How does an antibody grip a surface that is both charged and greasy? On this GNAT family acetyltransferase from Sporolactobacillus terrae, an arginine-rich loop lies beside helices bearing leucines and aromatic rings. Covering hydrophobic groups is favorable, but taking water away from a charge has a cost.

The target sequence: MIRSAIPSDILALKDLCTQLGYEEKEAAIKQRLHYILNNPDNGFFVYEAQSGCVCGWAHIFGKHFLEGVYAELGGIVVDHAHRRQGIGRQLLEACEHWAVQHSYSELRVRSGGTREQAHQFYLQLGYENIKWQKVFKRRLT

The starting antibody Fv: VH: QVQLQESGAGLVKPSETLSLTCGVAGGSMSGYYWSWIRQPPGKGLEWIGEIFLDGSAYYNPSLKSRVTISVDTSKSQFSLKLSSVTAADTAVYYCARDGDPSDLLNALLYWGQGTLVTVSS VL: DIQMTQSPSILSASVGDRVTITCRASQSISVGVAWYQQKPGKAPTLVIYDSKLLHSGVPSRFSGTESGTEFTLTISSLQPDDFATYYCQQPSTGQWTFGQGTKLEIK

Structure prediction before any mutation:
């Protein structure tokens, strides 16, 4: 079942982040989730299995620039043990629905340049490959 | 392009352990599941199991008691061990790149060339 | 567990023919199937994923369908390069399950 995330989902969400290779403190994830849930320009969905297990999440949010406005998919994660049950697709569809309900005319997904099969997946769903970017980072502390 | 190559002994004695390594070149192992598949001569394909870089592994229930898959990210390799082999384990063994945590792409996209392992008896 | 039954096991056809290979699941599945082509002595290669989506570089004469528990791979006009063995694959709960294969051979 797809539903909006609630604060009590935090331990399950921490575990799923660890599966992505991010070891984050519970307090940091709690703070980020509270920000997301209190921002009406963000949607955060979870998949809850019949067991009550939170076994996937997706994040969608609005981007507002002077030159344009669009929704962006922040990410989709499905628990290792619950893969291949259509959960990723249901989470993506929830994010697309959210974008339409919030009056966004386009949804963008950022996909790493080496993820060729992901690129073909989005093309087949009607997404358009619009640009390539390099990303640079500087630590400020 | 990602390239996969299986390596290991092509002949294993019955009751011993079959051991194979898959080397991954031309791309990062990060962010993907990695699978082993086998094919007995003249027969169909059988999925053995998969592993993610965090060490989480999942196995075909029919083989689970005898199989271990492991990963060595420093060498860009993942490995298969199959214990207590019999003639029924004679097959071509393939490694492959599987999907990712988004669960949007559930297919085996890149395959190694395959290596024949014969269990002598 | 969900089992995949492919039919036919062997299909004889000529260049230019339209052919259809069927894979039937023993019960409803929540994800689409993948289709693989395998030539003798070679590793399998992906043709179709998620039942209908054509893998990059695969000719447009290949297509896939699903209806209930039935999944098909169709080749609209056979070419010499298409003679191979084809496998469907679907996940059962927590694992991948292959059909037994369909050998497509020249008539």
């Amino acid at each position: 079942m797809i539903r909006s995330a609630i604060p009590s989902d935090i331990l399950a969400l921490k575990d799923l982040c660890t599966q992505l290779g991010y070891e984050e403190k519970e307090a940091a994830i709690k703070q980020r989730l509270h920000y997301i849930l209190n921002n009406p320009d963000n949607g955060f969905f979870v998949y809850e299995a019949q067991s009550g297990c939170v076994c996937g999440w997706a994040h969608i949010f609005g981007k507002h620039f002077l030159e344009g406005v669009y929704a962006e998919l922040g990410g989709i994660v499905v628990d290792h043990a619950h893969r291949r049950q259509g959960i990723g697709r249901q989470l993506l569809e929830a994010c697309e629905h959210w974008a339409v309900q919030h009056s966004y005319s386009e949804l963008r997904v950022r996909s790493g340049g080496t993820r060729e099969q992901a690129h073909q997946f989005y093309l087949q769903l009607g997404y358009e490959n619009i640009k390539w970017q390099k990303v640079f980072k500087r630590r400020l502390t | 392009q990602v390239q996969l190559q299986e390596s290991g002994a092509g002949l294993v004695k019955p009751s011993e352990t079959l051991s194979l390594t898959c080397g991954v070149a031309g791309g990062s192992m990060s962010g993907y599941y990695w699978s082993w598949i086998r094919q007995p001569p003249g027969k169909g394909l059988e999925w053995i199991g998969e592993i993610f870089l965090d060490g989480s592994a999942y196995y075909n229930p029919s083989l689970k008691s005898r199989v271990t898959i492991s990963v060595d990210t420093s060498k860009s390799q993942f490995s298969l061990k199959l214990s207590s082999v019999t003639a029924a384990d004679t097959a071509v063994y393939y490694c492959a790149r599987d999907g990712d945590p988004s669960d949007l792409l559930n297919a085996l996209l890149y395959w190694g060339q395959g290596t024949l392992v014969t269990v002598s008896s | 567990d969900i089992q995949m039954t492919q039919s036919p096991s062997i299909l004889s056809a000529s260049v230019g023919d339209r052919v259809t290979i069927t894979c039937r699941a023993s019960q409803s599945i929540s994800v689409g199937v993948a289709w693989y082509q395998q030539k003798p002595g070679k590793a399998p290669t992906l043709v179709i994923y998620d039942s209908k989506l054509l893998h990059s570089g695969v000719p447009s004469r290949f297509s896939g369908t699903e209806s209930g528990t039935e999944f098909t791979l169709t080749i609209s006009s056979l070419q010499p390069d298409d003679f191979a063995t084809y496998y469907c694959q679907q996940p059962s709960t927590g694992q991948w399950t292959f059909g037994q294969g369909t050998k497509l051979e020249i008539k």

Every structure and binding outcome here is computed, not measured. Numbering is sequential along each chain, and binder residues are labelled heavy or light. Each mutant is made from, and compared with, the best design so far, called the baseline.

## Four contact positions

What happens when heavy Y33E, P101F and L104F join light V31N? The mutant is much less likely to bind, by the model. In the baseline, heavy Y33 hydrogen-bonds to target H80, light V31 meets target R84 and Q85, and heavy P101 and L104 cover hydrophobic surface. No reliable arrangement emerges for the mutant, so contacts cannot identify the cause.

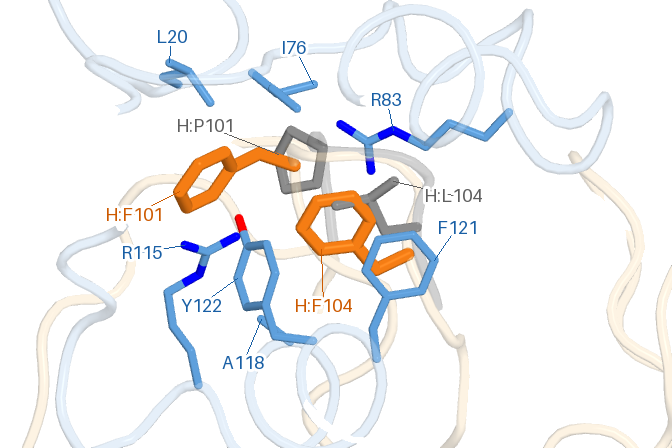
Heavy L104F and P101F, with old side chains gray, new ones orange, and target residues including L20 and F121 blue. In every panel, a dashed line is a polar contact in that particular model; the text counts only contacts that most of the models share.

## Two light-chain loops

What about light L53F in CDR-L2 with light G94N in CDR-L3? The modelled interaction gets stronger, and both edits enter the baseline. Light F53 lies against target Q124, as the leucine did, while neither residue at light 94 makes steady contact. Heavy L104 gains target Y122, though some hydrogen bonds elsewhere disappear. The broader ring may cover the helix better, but neither edit is tested alone.

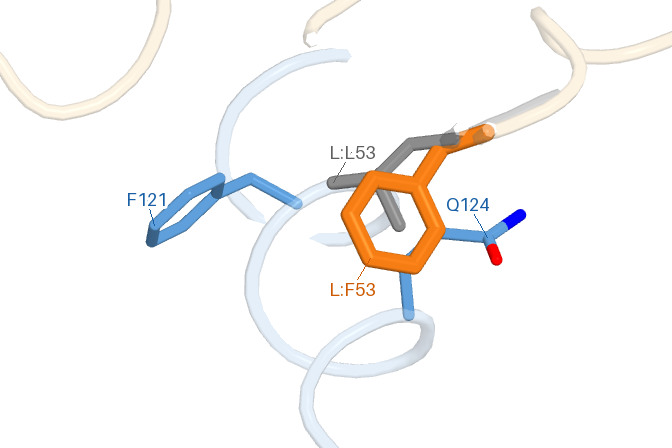
Light L53F beside target F121 and Q124.

## A longer acid

Does the extra methylene of heavy D98E matter? This edit is predicted to be strongly deleterious. The CDR-H3 aspartate forms salt bridges with target R83 and R84, whereas glutamate keeps only R84, and CDR-H2 loses packing against target H80. Since the charge is unchanged, the added length probably disturbs the fit around this loop.

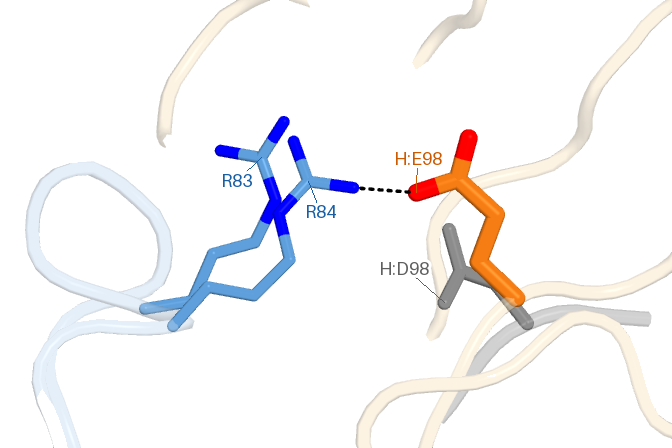
Heavy D98E with target R83 and R84.

## Both ends of CDR-L2

How do light D50Q and S56M fare together? The mutant is expected to be a weaker binder. Light Q50 rests against target F121 and gives up the salt bridge to target R89. Light M56 reaches target E116, where serine only grazed target Q120. Losing the charge pair is a plausible cost, although methionine may contribute.

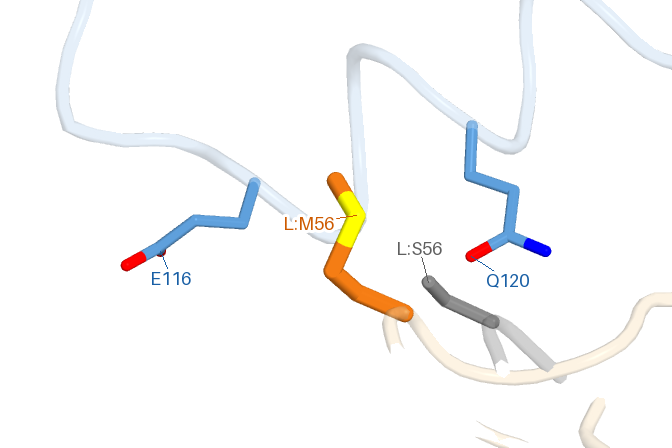
Light S56M near target E116 and Q120.

## A valine and an aspartate

Suppose heavy L104V comes with light P91D: which way does the prediction move? The modelled interaction gets weaker. Light D91 adds a salt bridge to target R84. However, heavy L104 spans target I76, G88, L92, F121 and Y122, and valine retains only F121. The shorter side chain probably leaves this hydrophobic pocket underfilled.

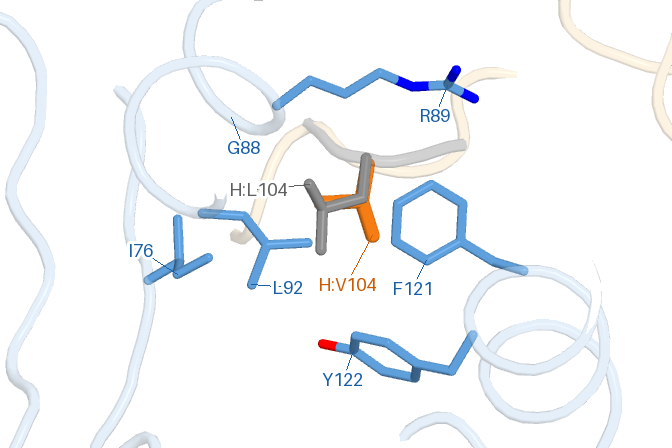
Heavy L104V among target I76, L92, F121 and Y122.

## From ring to charge

What does light W96E do in CDR-L3? It is predicted to be neutral, so the baseline keeps tryptophan. Packing against target R84 becomes a salt bridge with the same arginine, while heavy E50 loses its bridge to target R83. Gains and losses seem to cancel, perhaps because R84 already has acidic partners.

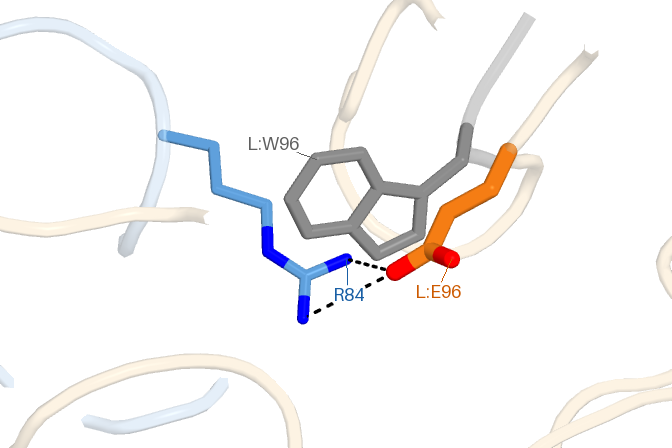
Light W96E next to target R84.

## Smaller side chains

Where do heavy S102G and the framework edit light Y49V lead? By the model, this mutant is less likely to bind. Heavy S102 sits against target I76, whereas glycine only brushes that strand and target G88. Light V49 loses the tyrosine's faint contacts around target F121, and hydrogen bonds to target H80 vanish too. Either truncation could loosen the fit.

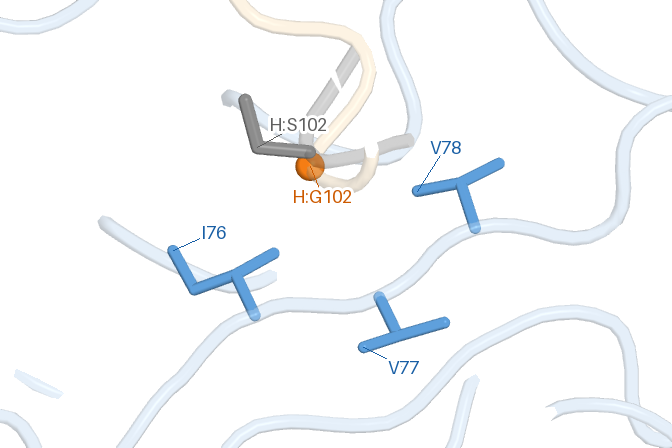
Heavy S102G alongside target I76, V77 and V78.

## Larger side chains

And if heavy S102L and light D50Y add bulk? A much weaker binder is expected. The edits remove both the small residue against target I76 and the acid paired with target R89. Crowding and an unpaired charge are possible explanations, but the mutant cannot be placed with enough certainty to check.

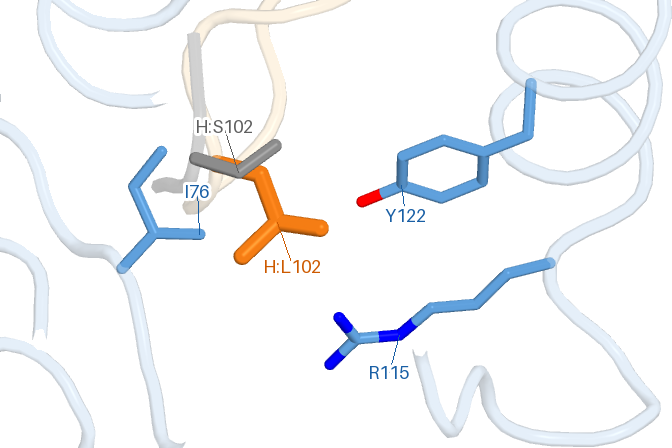
Heavy S102L with target I76, R115 and Y122.

## Neighboring pairs

What follows from heavy L104T and L105Y plus light L54N and H55L? The modelled interaction gets far weaker. Heavy T104 keeps only target F121 from its pocket, and heavy Y105 leaves F121 for target Q117. Light N54 loses a backbone hydrogen bond to target Q124, while light 55 makes no steady contact either way. Reduced hydrophobic burial is probably part of the cost.

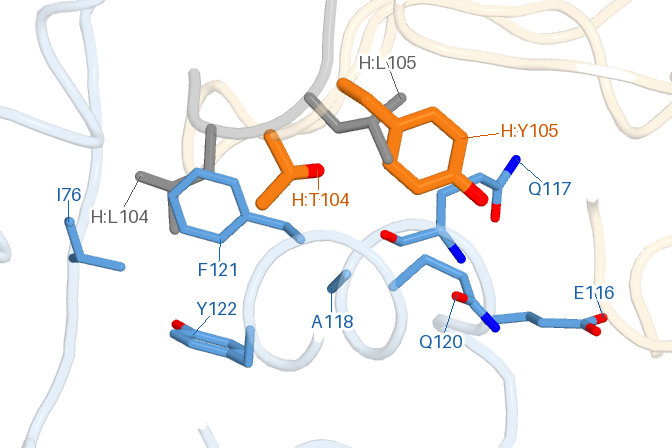
Heavy L104T and L105Y near target I76, Q117, F121 and Y122.

## A valine and a tyrosine

How does heavy L104V behave alongside light S56Y? The pair is predicted to be deleterious. Light Y56 makes fuller contact with target Q120, but heavy V104 holds only target G88 and F121. Valine has now fallen behind with different companion edits, which suggests, without proving, that the pocket needs leucine's reach.

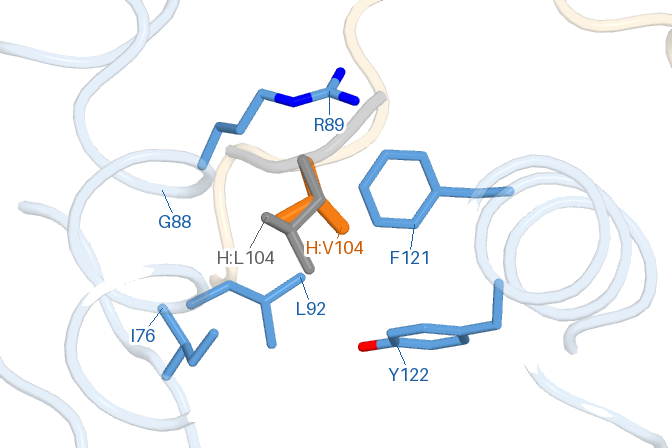
Heavy L104V with target I76, G88, L92 and F121.

## An arginine and a glutamate

What should we expect from heavy S102R with light D50E? The model makes binding less likely. Light E50 preserves the salt bridge to target R89. Heavy R102 still touches target I76 but brings positive charge close to target R115. Repulsion is a reasonable inference, though the longer acid may also fit less well.

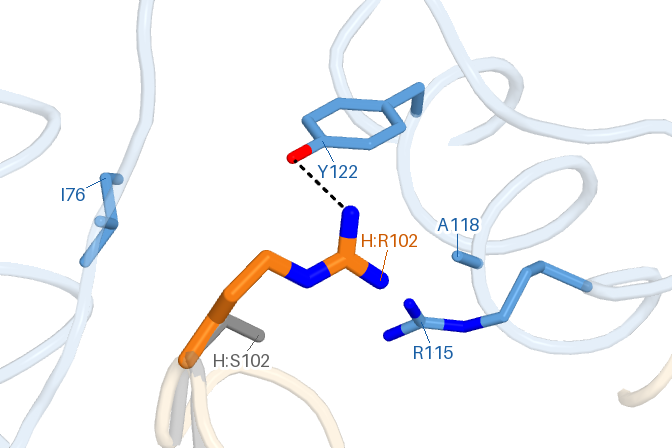
Heavy S102R near target I76, R115, A118 and Y122.

## A leucine in CDR-H1

What does heavy Y33L do alone? It is predicted to be beneficial and joins the baseline. Leucine still lies against target H80, but lacks tyrosine's hydrogen bond to it and its contact with target R83. Heavy Y58 now hydrogen-bonds to target H80, and the heavy G31 backbone to target Q19 and R83, although heavy E50 loses its R83 bridge.

A smaller nonpolar residue may let the loop settle differently. Yet the same heavy G31 bonds appear in rejected mutants, so they cannot be the whole explanation.

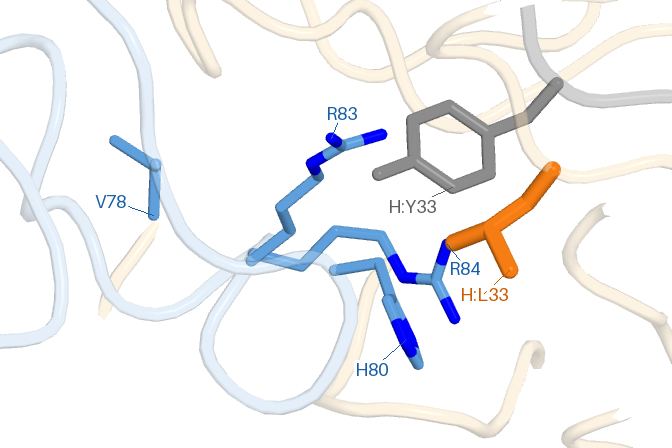
Heavy Y33L beside target V78, H80, R83 and R84.

## Two conservative edits

How does this baseline respond to heavy D98E with light T93S? The mutant is expected to be a weaker binder. Either acid at heavy 98 bridges to target R84. Light S93 trades threonine's contacts with target R83 and Q85 for a backbone hydrogen bond to R84. These contacts do not settle the cause, but glutamate's earlier result makes it the likelier suspect.

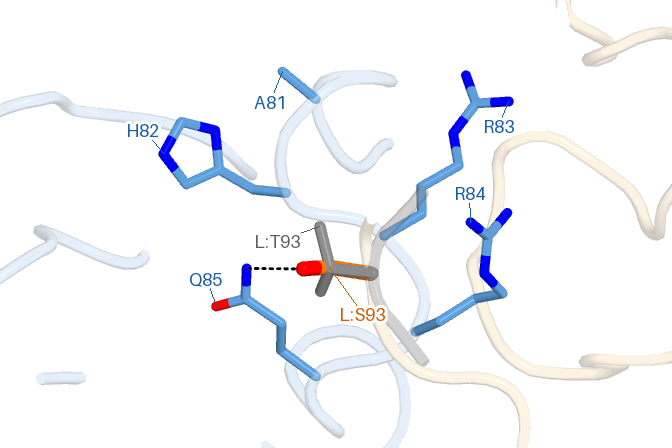
Light T93S by target R83, R84 and Q85.

## Proline out, proline in

What if light T93S instead accompanies light V33P and heavy P101A and L105I? The modelled interaction gets stronger, and all four edits are carried forward. Heavy A101 loses target L20 but keeps the backbone hydrogen bond to target V78. Heavy I105 adds target F121 to its contact with Q117, and light F53 also reaches F121.

Light S93 retains threonine's contacts here, and light 33 has no steady contact before or after. Better coverage of target F121 may explain the gain, though no single edit can claim it.

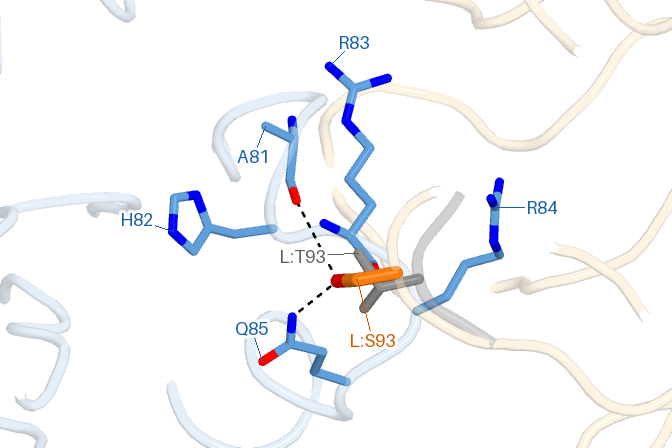
Light T93S along the target loop from A81 to Q85.

## Edits across three loops

What comes of heavy D100S with light F53L, H55Q and N94G? The set is predicted to be strongly deleterious. Heavy S100 loses the salt bridge to target R115, light L53 loses target L125, and light G94 gives up faint loop contacts. Light Q55 replaces packing against target Q117 with a hydrogen bond. The missing bridge may matter, but this mutant also undoes the earlier favorable pair at light 53 and 94.

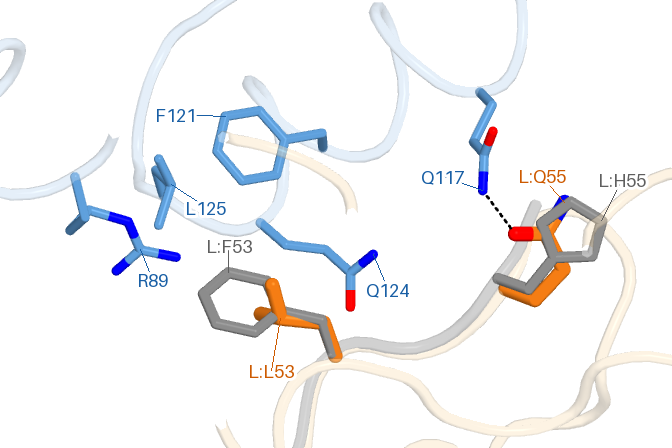
Light F53L and H55Q with target Q117, F121, Q124 and L125.

## What the target asks for

The best design overall carries heavy Y33L, P101A and L105I with light V33P, L53F, T93S and G94N. By the model, it is far more likely to bind than the start, and its interface is confidently predicted.

Its sequence: VH: QVQLQESGAGLVKPSETLSLTCGVAGGSMSGYLWSWIRQPPGKGLEWIGEIFLDGSAYYNPSLKSRVTISVDTSKSQFSLKLSSVTAADTAVYYCARDGDASDLINALLYWGQGTLVTVSS VL: DIQMTQSPSILSASVGDRVTITCRASQSISVGPAWYQQKPGKAPTLVIYDSKFLHSGVPSRFSGTESGTEFTLTISSLQPDDFATYYCQQPSSNQWTFGQGTKLEIK

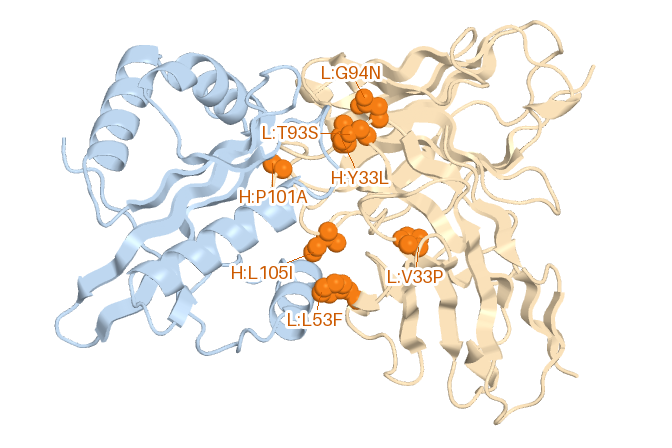
The final complex, with the target pale blue, the binder pale orange and side chains that differ from the start as orange spheres.

The predictions favor acids facing the target's arginines: heavy E50 and D98 at R84, heavy D100 at R115, and light D50 at R89. Length matters, most clearly for aspartate at heavy 98, and another acid at light 96 brings no predicted gain. Heavy A101 and D103 anchor CDR-H3 through hydrogen bonds to the target's backbone.

On the hydrophobic side, they favor leucine at heavy 104 among target I76, L92 and F121, with heavy I105 and light F53 also covering F121. At target H80, leucine is preferred to tyrosine at heavy 33, while heavy D54 and Y58 supply hydrogen bonds.

With less certainty, because these edits come in groups, the predictions argue against shortening heavy L104, removing the acids at heavy 100 or light 50, and replacing the small serine at heavy 102 with glycine, a bulky side chain or a positive charge.